The starting design, a 64-residue minibinder, lay with its third strand paired against a strand of its target, 2-pyrone-4,6-dicarboxylate hydrolase.

Target sequence: MSTTFEKTPGWLDWYQGPTKPSLTLPVGAVDAHCHVFGPGDEFPYAPERKYTPCDASKDQLFALRDHLGFARNVIVQATCHGKDNRALVDALIASNGKARGVATVGVNITTEEIQALHDAGVRGVRFNFVKRLVDFMPKADLEAIAAKIAPFGWHIVIYFEAPDLPESYCQIWCMAFRPLSLLIARLPACHL

Starting binder sequence: EYVATDVLVFNFRGRLLRRRRFVRPRRPGVRYRESIRIHIFPRLGRIVVTIFPRPADSDDDDDD

In silico complex, binder last:
Amino acid sequence: MSTTFEKTPGWLDWYQGPTKPSLTLPVGAVDAHCHVFGPGDEFPYAPERKYTPCDASKDQLFALRDHLGFARNVIVQATCHGKDNRALVDALIASNGKARGVATVGVNITTEEIQALHDAGVRGVRFNFVKRLVDFMPKADLEAIAAKIAPFGWHIVIYFEAPDLPESYCQIWCMAFRPLSLLIARLPACHL
Amino acid sequence: EYVATDVLVFNFRGRLLRRRRFVRPRRPGVRYRESIRIHIFPRLGRIVVTIFPRPADSDDDDDD
Repeated sequence: MSTTFEKTPGWLDWYQGPTKPSLTLPVGAVDAHCHVFGPGDEFPYAPERKYTPCDASKDQLFALRDHLGFARNVIVQATCHGKDNRALVDALIASNGKARGVATVGVNITTEEIQALHDAGVRGVRFNFVKRLVDFMPKADLEAIAAKIAPFGWHIVIYFEAPDLPESYCQIWCMAFRPLSLLIARLPACHL
Repeated sequence: EYVATDVLVFNFRGRLLRRRRFVRPRRPGVRYRESIRIHIFPRLGRIVVTIFPRPADSDDDDDD
């Protein structure tokens, strides 16, 4: 049985025929934050997802990279794929070393699974605290994941929105970094 | 009218080491929401805080 996904109303489609930019990027320029989405018939979107995007394959991403003049990408796991990093890993392998990854993982991840992600090109994990995108994750799980990835030297990405700051503050691993906690508490919520 | 992205780099003691501000024209008719991304690099001893505008009605993942 084939799996069919309907794009969430209001989500943008893949932009067809982008204009060649007039600006030439520096040699070695990196697109430091991008995603792959599915395609859903190859890499199904997670049942727990809070949105369904348009499909945006690795081939479309790499064609856009080349069109815009980027040499490399950092591909971040989209929340619509949850903890299923297979689309990310597929893109990293297909990039032949031109891409690195930021995964989303669960607390029960094994060292062997982390090693496999690392070998594919993953170099970090993301903790997303935007409530409209993800469900709550206990602080203890965040700390456990951080401990498991530390021997691999991975970085941590934390993402939230200003209205969610009080809740994110209580959940973020950065409570162990007192200066960051004080900084977050002082960020202006309406600094526009 | 302009919107701004701020990038702040701290060490693990909380000292601000670098800050950069990037501005671009505000798109007419668009309401913006302030979003925060924090990168923690344990081996480098660095924390990078990015404060950036996103359209308020966007349901996108944290796209750029």

All structures were predicted, and the binding outcomes were computed from them rather than measured.

Binder Glu34, Ile36, Ile38 and Ile40 formed backbone hydrogen bonds with target Ala162, Phe160, Ile158 and Ile156, respectively. Nonpolar binder side chains covered target Leu180, Leu183 and Ile184 on a nearby helix, and Asp61 in the binder's acidic tail formed a salt bridge with target Arg126.

In round 1, predicted binding under E34L, R54S and D60F was impaired, and the start remained the working design. The variant could not be placed reliably. Serine cannot reproduce the salt bridge from binder Arg54 to target Glu161, but that loss was not tested separately.

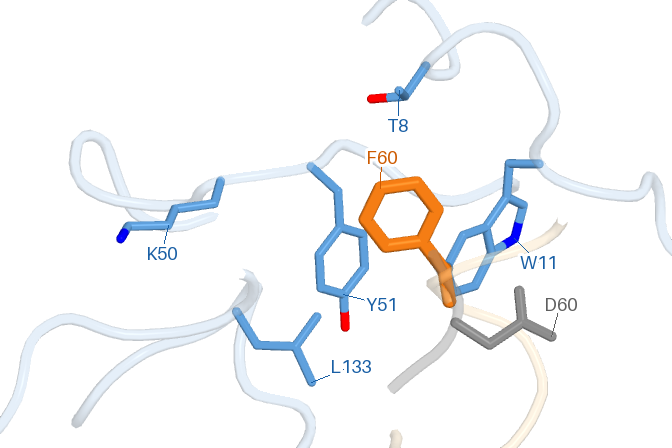
D60F near target Trp11 and Leu133, with the old side chain gray, the new one orange and target residues blue. Here and below, any dashes link polar atoms that lie close in one sampled model; the description keeps to bonds found in a majority of the models.

In round 2, it seemed that I40N with D62I left predicted affinity far lower. No dependable pose emerged. Binder Ile40 had rested against target Trp173 and Leu180, whereas Asp62 had only grazed the target, so a polar amide in a nonpolar site was a plausible cause.

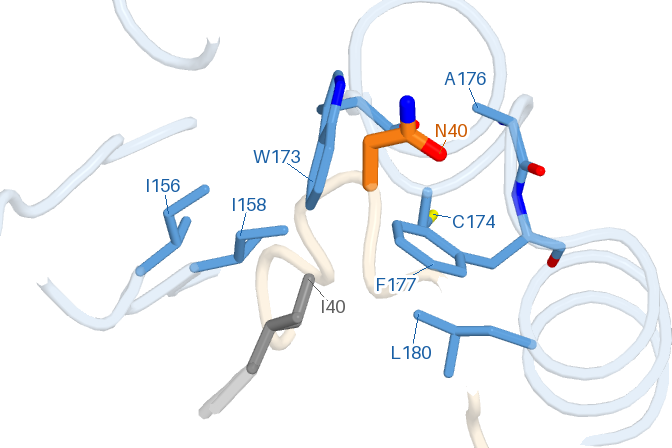
I40N laid onto the earlier design's pose, near target Ile156, Trp173 and Leu180.

In round 3, S35M appeared to enhance predicted affinity greatly and entered the working design. Serine at this third-strand position had touched target Tyr159, while methionine reached both Tyr159 and Glu161, probably covering more of the strand's surface. Binder Asp62 gained a salt bridge with target Arg132. Binder Arg54 lost its bridge to target Glu161, suggesting that this pairing was dispensable.

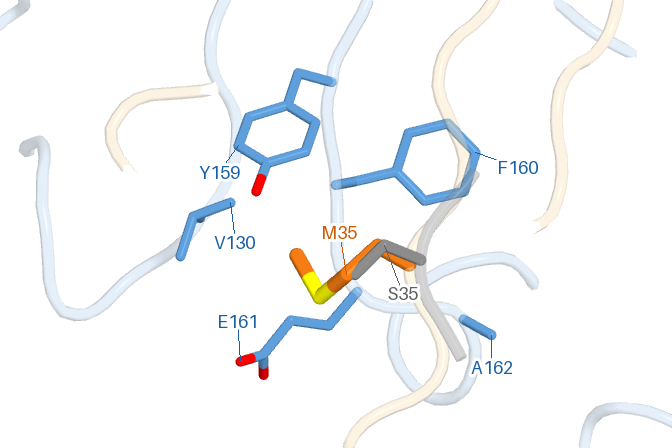
S35M beside target Tyr159 and Glu161.

With D59K and D60H included in round 4, the binder was predicted to track the working design closely, and neither was kept. Binder Lys59 gained contact with target Gly10 and a backbone hydrogen bond to Trp11. Binder position 60 largely lost its packing against that tryptophan, so the changes may have cancelled.

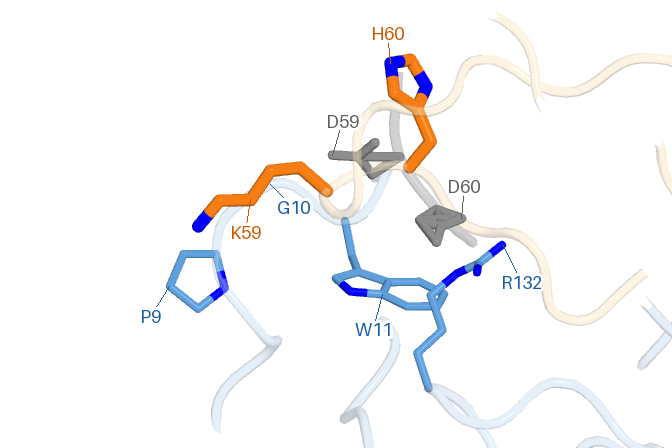
D59K and D60H near target Gly10 and Trp11.

Following L8H, D59F and D61I in round 5, the binder was expected to bind more tightly, and all three were carried forward. These positions had made little or no contact. Now His8, on the binder's first strand, met target Leu183. In the tail, Phe59 lay against target Trp11 and formed a backbone hydrogen bond with Leu12, while binder Ile61 reached target Trp14 and Phe37. The added packing may have outweighed lost tail contacts, including the bridge from binder Asp62 to target Arg132.

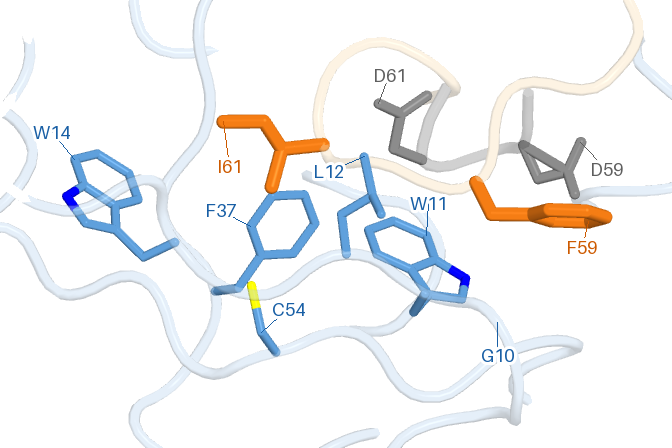
D59F and D61I among target Trp11, Leu12, Trp14 and Phe37.

Taken alone, the I61F variant of round 6 was predicted to bind about as tightly as the working design and was set aside. Phenylalanine met target Trp14 and Phe37 just as isoleucine had, so the larger ring apparently added little.

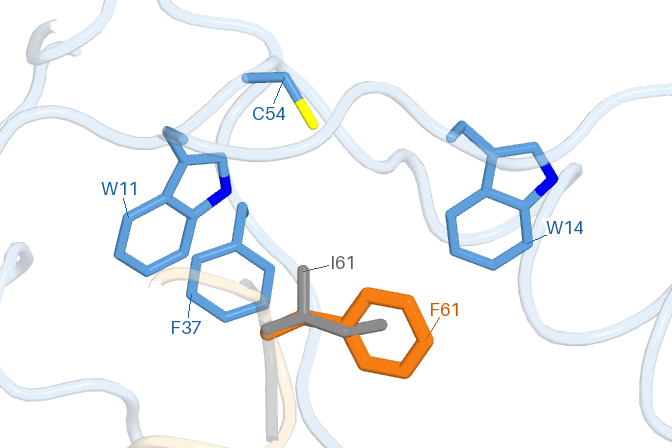
I61F beside target Trp14 and Phe37.

In round 7, modelled binding under I36T, I38F and D63A was severely impaired. The strand kept its backbone bonds at both mutated positions, but binder Thr36 lost packing against target Ala162 and Leu187, and binder Phe38 traded target Leu180 for Leu187. Alanine removed the salt bridge from binder Asp63 to target Arg132. Poorer nonpolar fit, the lost charge or both could have been responsible.

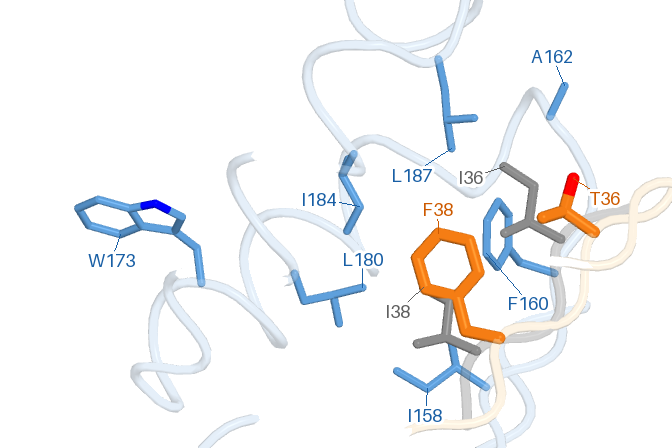
I36T and I38F among target Phe160, Ala162, Leu180 and Leu187.

In round 8, it seemed that F10V left predicted affinity where it was, and the mutation was not adopted. Valine on the first strand still reached target Leu183, suggesting that this contact needed no aromatic ring.

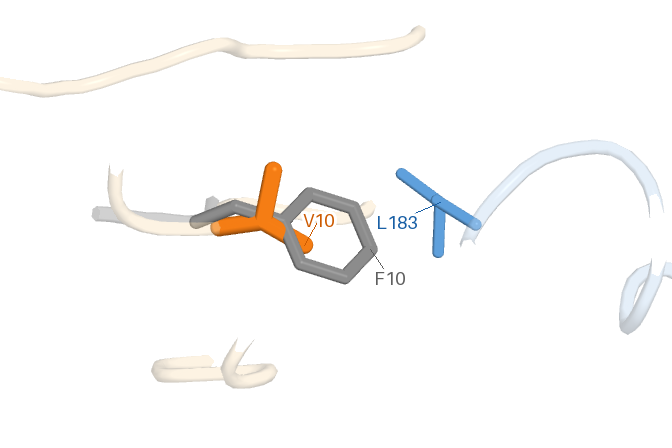
F10V beside target Leu183.

In round 9, I61D appeared to leave computed affinity intact, and the working design kept Ile61. Aspartate retained contact with target Phe37 but lost Trp14. Because this restored the starting residue at no evident cost, isoleucine was unlikely to explain the round 5 gain by itself.

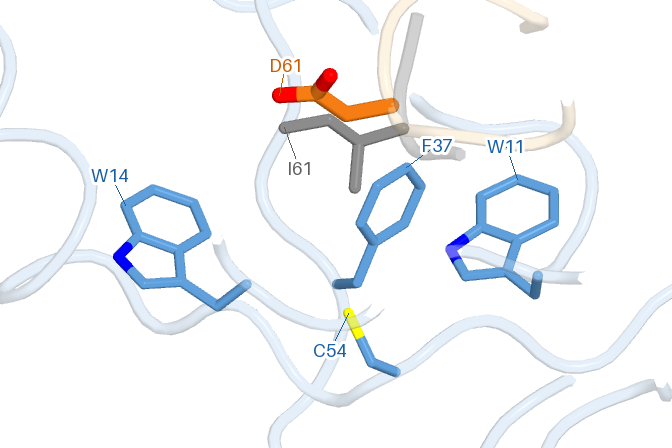
I61D near target Trp14 and Phe37.

With F41P and D63L included in round 10, the binder was predicted to fall far short of the working design. Its placement became uncertain. Binder Phe41 had rested on target His155, and proline, with its constrained backbone and missing amide hydrogen, may have distorted the end of the pairing strand. Leucine also lacked the charge with which binder Asp63 had engaged target Arg132.

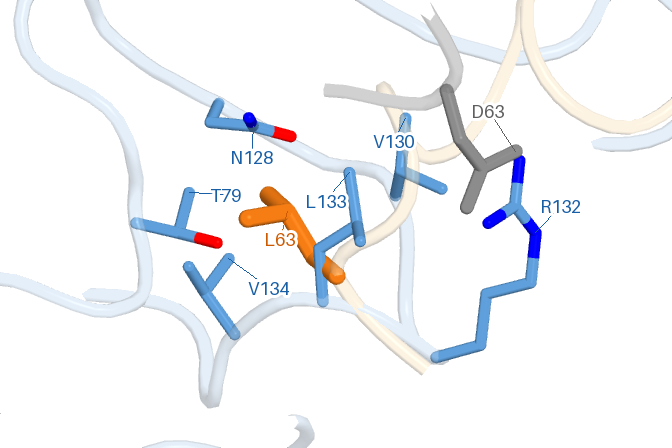
D63L laid onto the earlier design's pose, near target Arg132 and Leu133.

Following F59K and I61P in round 11, the binder was expected to bind more tightly, and both joined the working design. Binder Lys59 preserved the contacts with target Trp11 and Leu12 and added Gly10. Binder Pro61 left target Trp14 to settle against Trp11, Phe37 and Pro53. Proline may have stiffened the tail in a suitable shape, although its effect was not isolated.

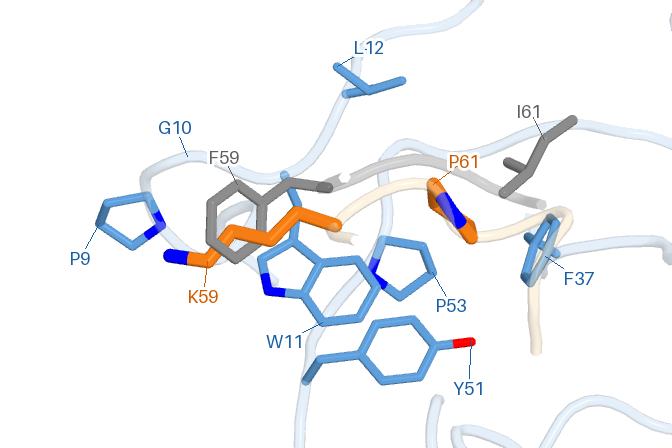
F59K and I61P among target Gly10, Trp11, Phe37 and Pro53.

The round 12 variant, combining G14M, K59F and D64H, was predicted to bind far less tightly than the working design. The binder's terminal Asp64 had formed a salt bridge with target Arg126 and hydrogen bonds with His33, His35, Tyr51, Thr79 and Asn128. Histidine held no stable contact there, and the pose shifted. Losing this polar anchor was a likely cause, though binder Phe59 also lacked the backbone bond to target Leu12, and binder Met14 newly contacted target Leu180 and Leu183.

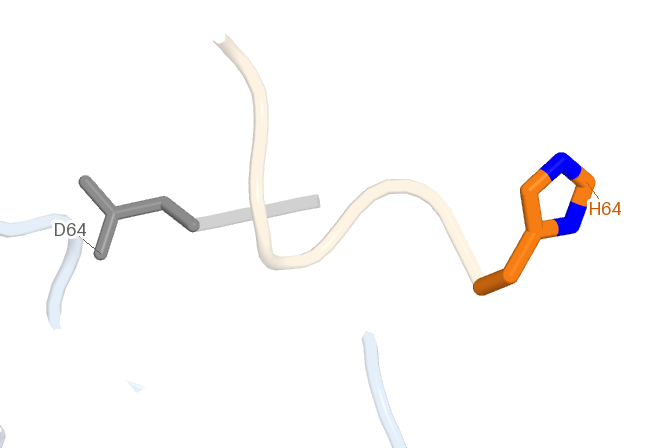
D64H with the old binder laid onto the new pose and no target residue close enough to draw.

In round 13, predicted binding under I40F and R54I was preserved, and neither was retained. Binder Phe40 kept its backbone bond and added packing against target Ile156, Ile158, Trp173 and Leu180, while binder position 54 stayed peripheral. The contacts did not explain why the extra packing brought no gain.

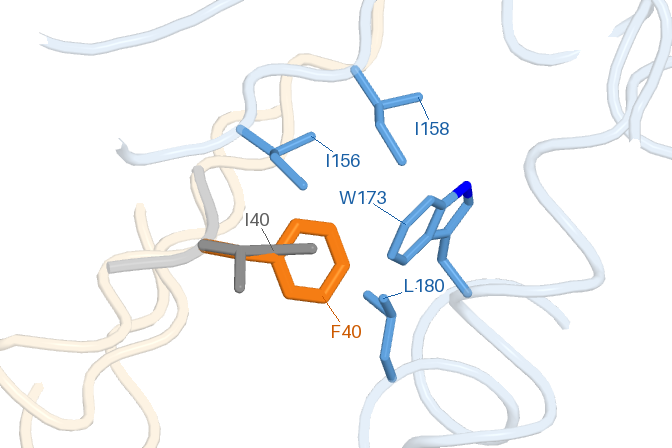
I40F among target Ile156, Ile158, Trp173 and Leu180.

In round 14, it seemed that G14V, E34K and P61L left modelled affinity much lower. Binder Leu61 exchanged target Trp11 and Pro53 for Trp14 and Cys54, while binder Val14 met target Leu183 and binder Lys34 kept its backbone bond. The pose moved, and binder Asp64 lost its bond to target His33. Replacing either the flexible glycine or the rigid proline could have reshaped a loop.

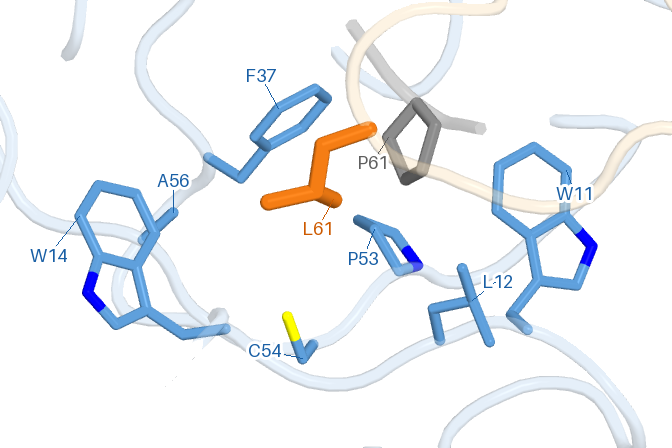
P61L among target Trp11, Trp14, Phe37, Pro53 and Cys54.

In round 15, I51L appeared to leave predicted affinity intact and was not carried forward. This fourth-strand position lost target Leu183 but kept Leu187, so a similarly sized aliphatic residue apparently sufficed.

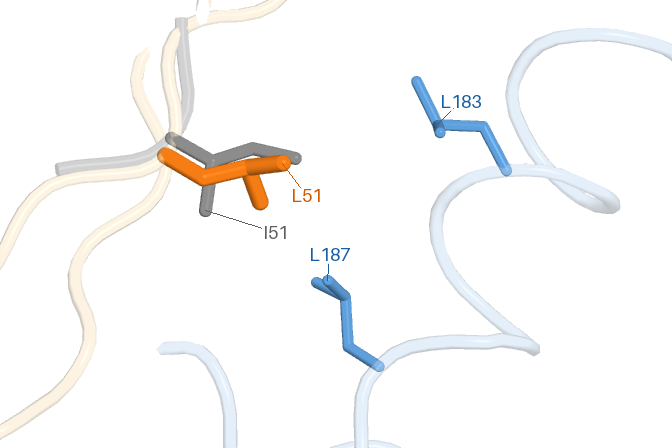
I51L beside target Leu183 and Leu187.

With S58D, D62P and D63E included in round 16, the binder was expected to underperform the working design. Binder positions 58 and 63 kept their backbone bonds, and Pro62 gained packing against target Arg132 and Leu133. However, binder Lys59 lost target Gly10 and binder Arg33 lost target Pro163. These mixed changes offered no clear explanation.

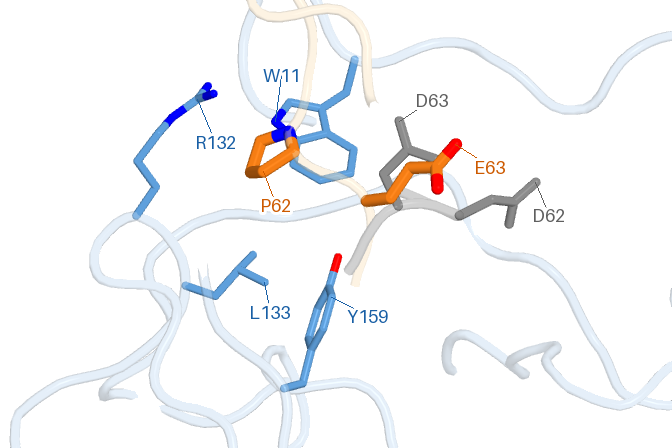
D62P and D63E near target Arg132, Leu133 and Tyr159, with the old binder laid onto the new pose.

Following F10W, M35I and D63K in round 17, the binder was predicted to bind less tightly. Binder position 10 moved from target Pro179 to Leu183 and Arg186. Binder Ile35 retained methionine's partners, and binder Lys63 kept the backbone bond to target Tyr159. A branched residue at position 35 may have fitted less well, or a positive tail charge may have suited the nearby target arginines poorly.

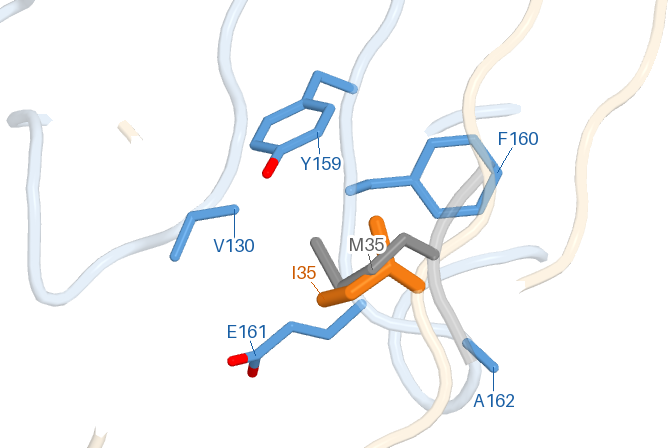
M35I beside target Tyr159 and Glu161.

The best design overall came from round 11 and differed from the start by L8H, S35M, D59K and D61P. It had a confidently modelled interface and was predicted to bind far better than the start.

Final binder sequence: EYVATDVHVFNFRGRLLRRRRFVRPRRPGVRYREMIRIHIFPRLGRIVVTIFPRPADSKDPDDD

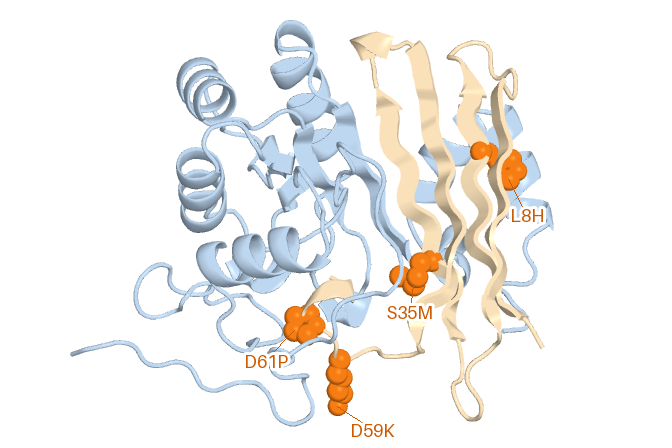
The final complex, with the target pale blue, the binder pale orange and side chains that differ from the start as orange spheres.

The predictions favored a binder strand, spanning positions 34 to 40, paired with target Ile156 to Ala162. Methionine at binder position 35, over target Tyr159 and Glu161, gave the only gain traceable to one mutation. Isoleucines at binder positions 36 and 38 suited the nonpolar surface around target Phe160, and binder position 40 accepted isoleucine or phenylalanine. The favored design also placed His8 against target Leu183, Lys59 and Pro61 against target Trp11, and a terminal aspartate in the polar site around target Arg126. Binder position 10 tolerated valine, and position 51 leucine. The changes to avoid, each inferred from combined mutations, were polar residues at binder positions 36 or 40, added bulk at 14 or 38, proline in the pairing strand, and replacement of the binder's Pro61 or Asp64.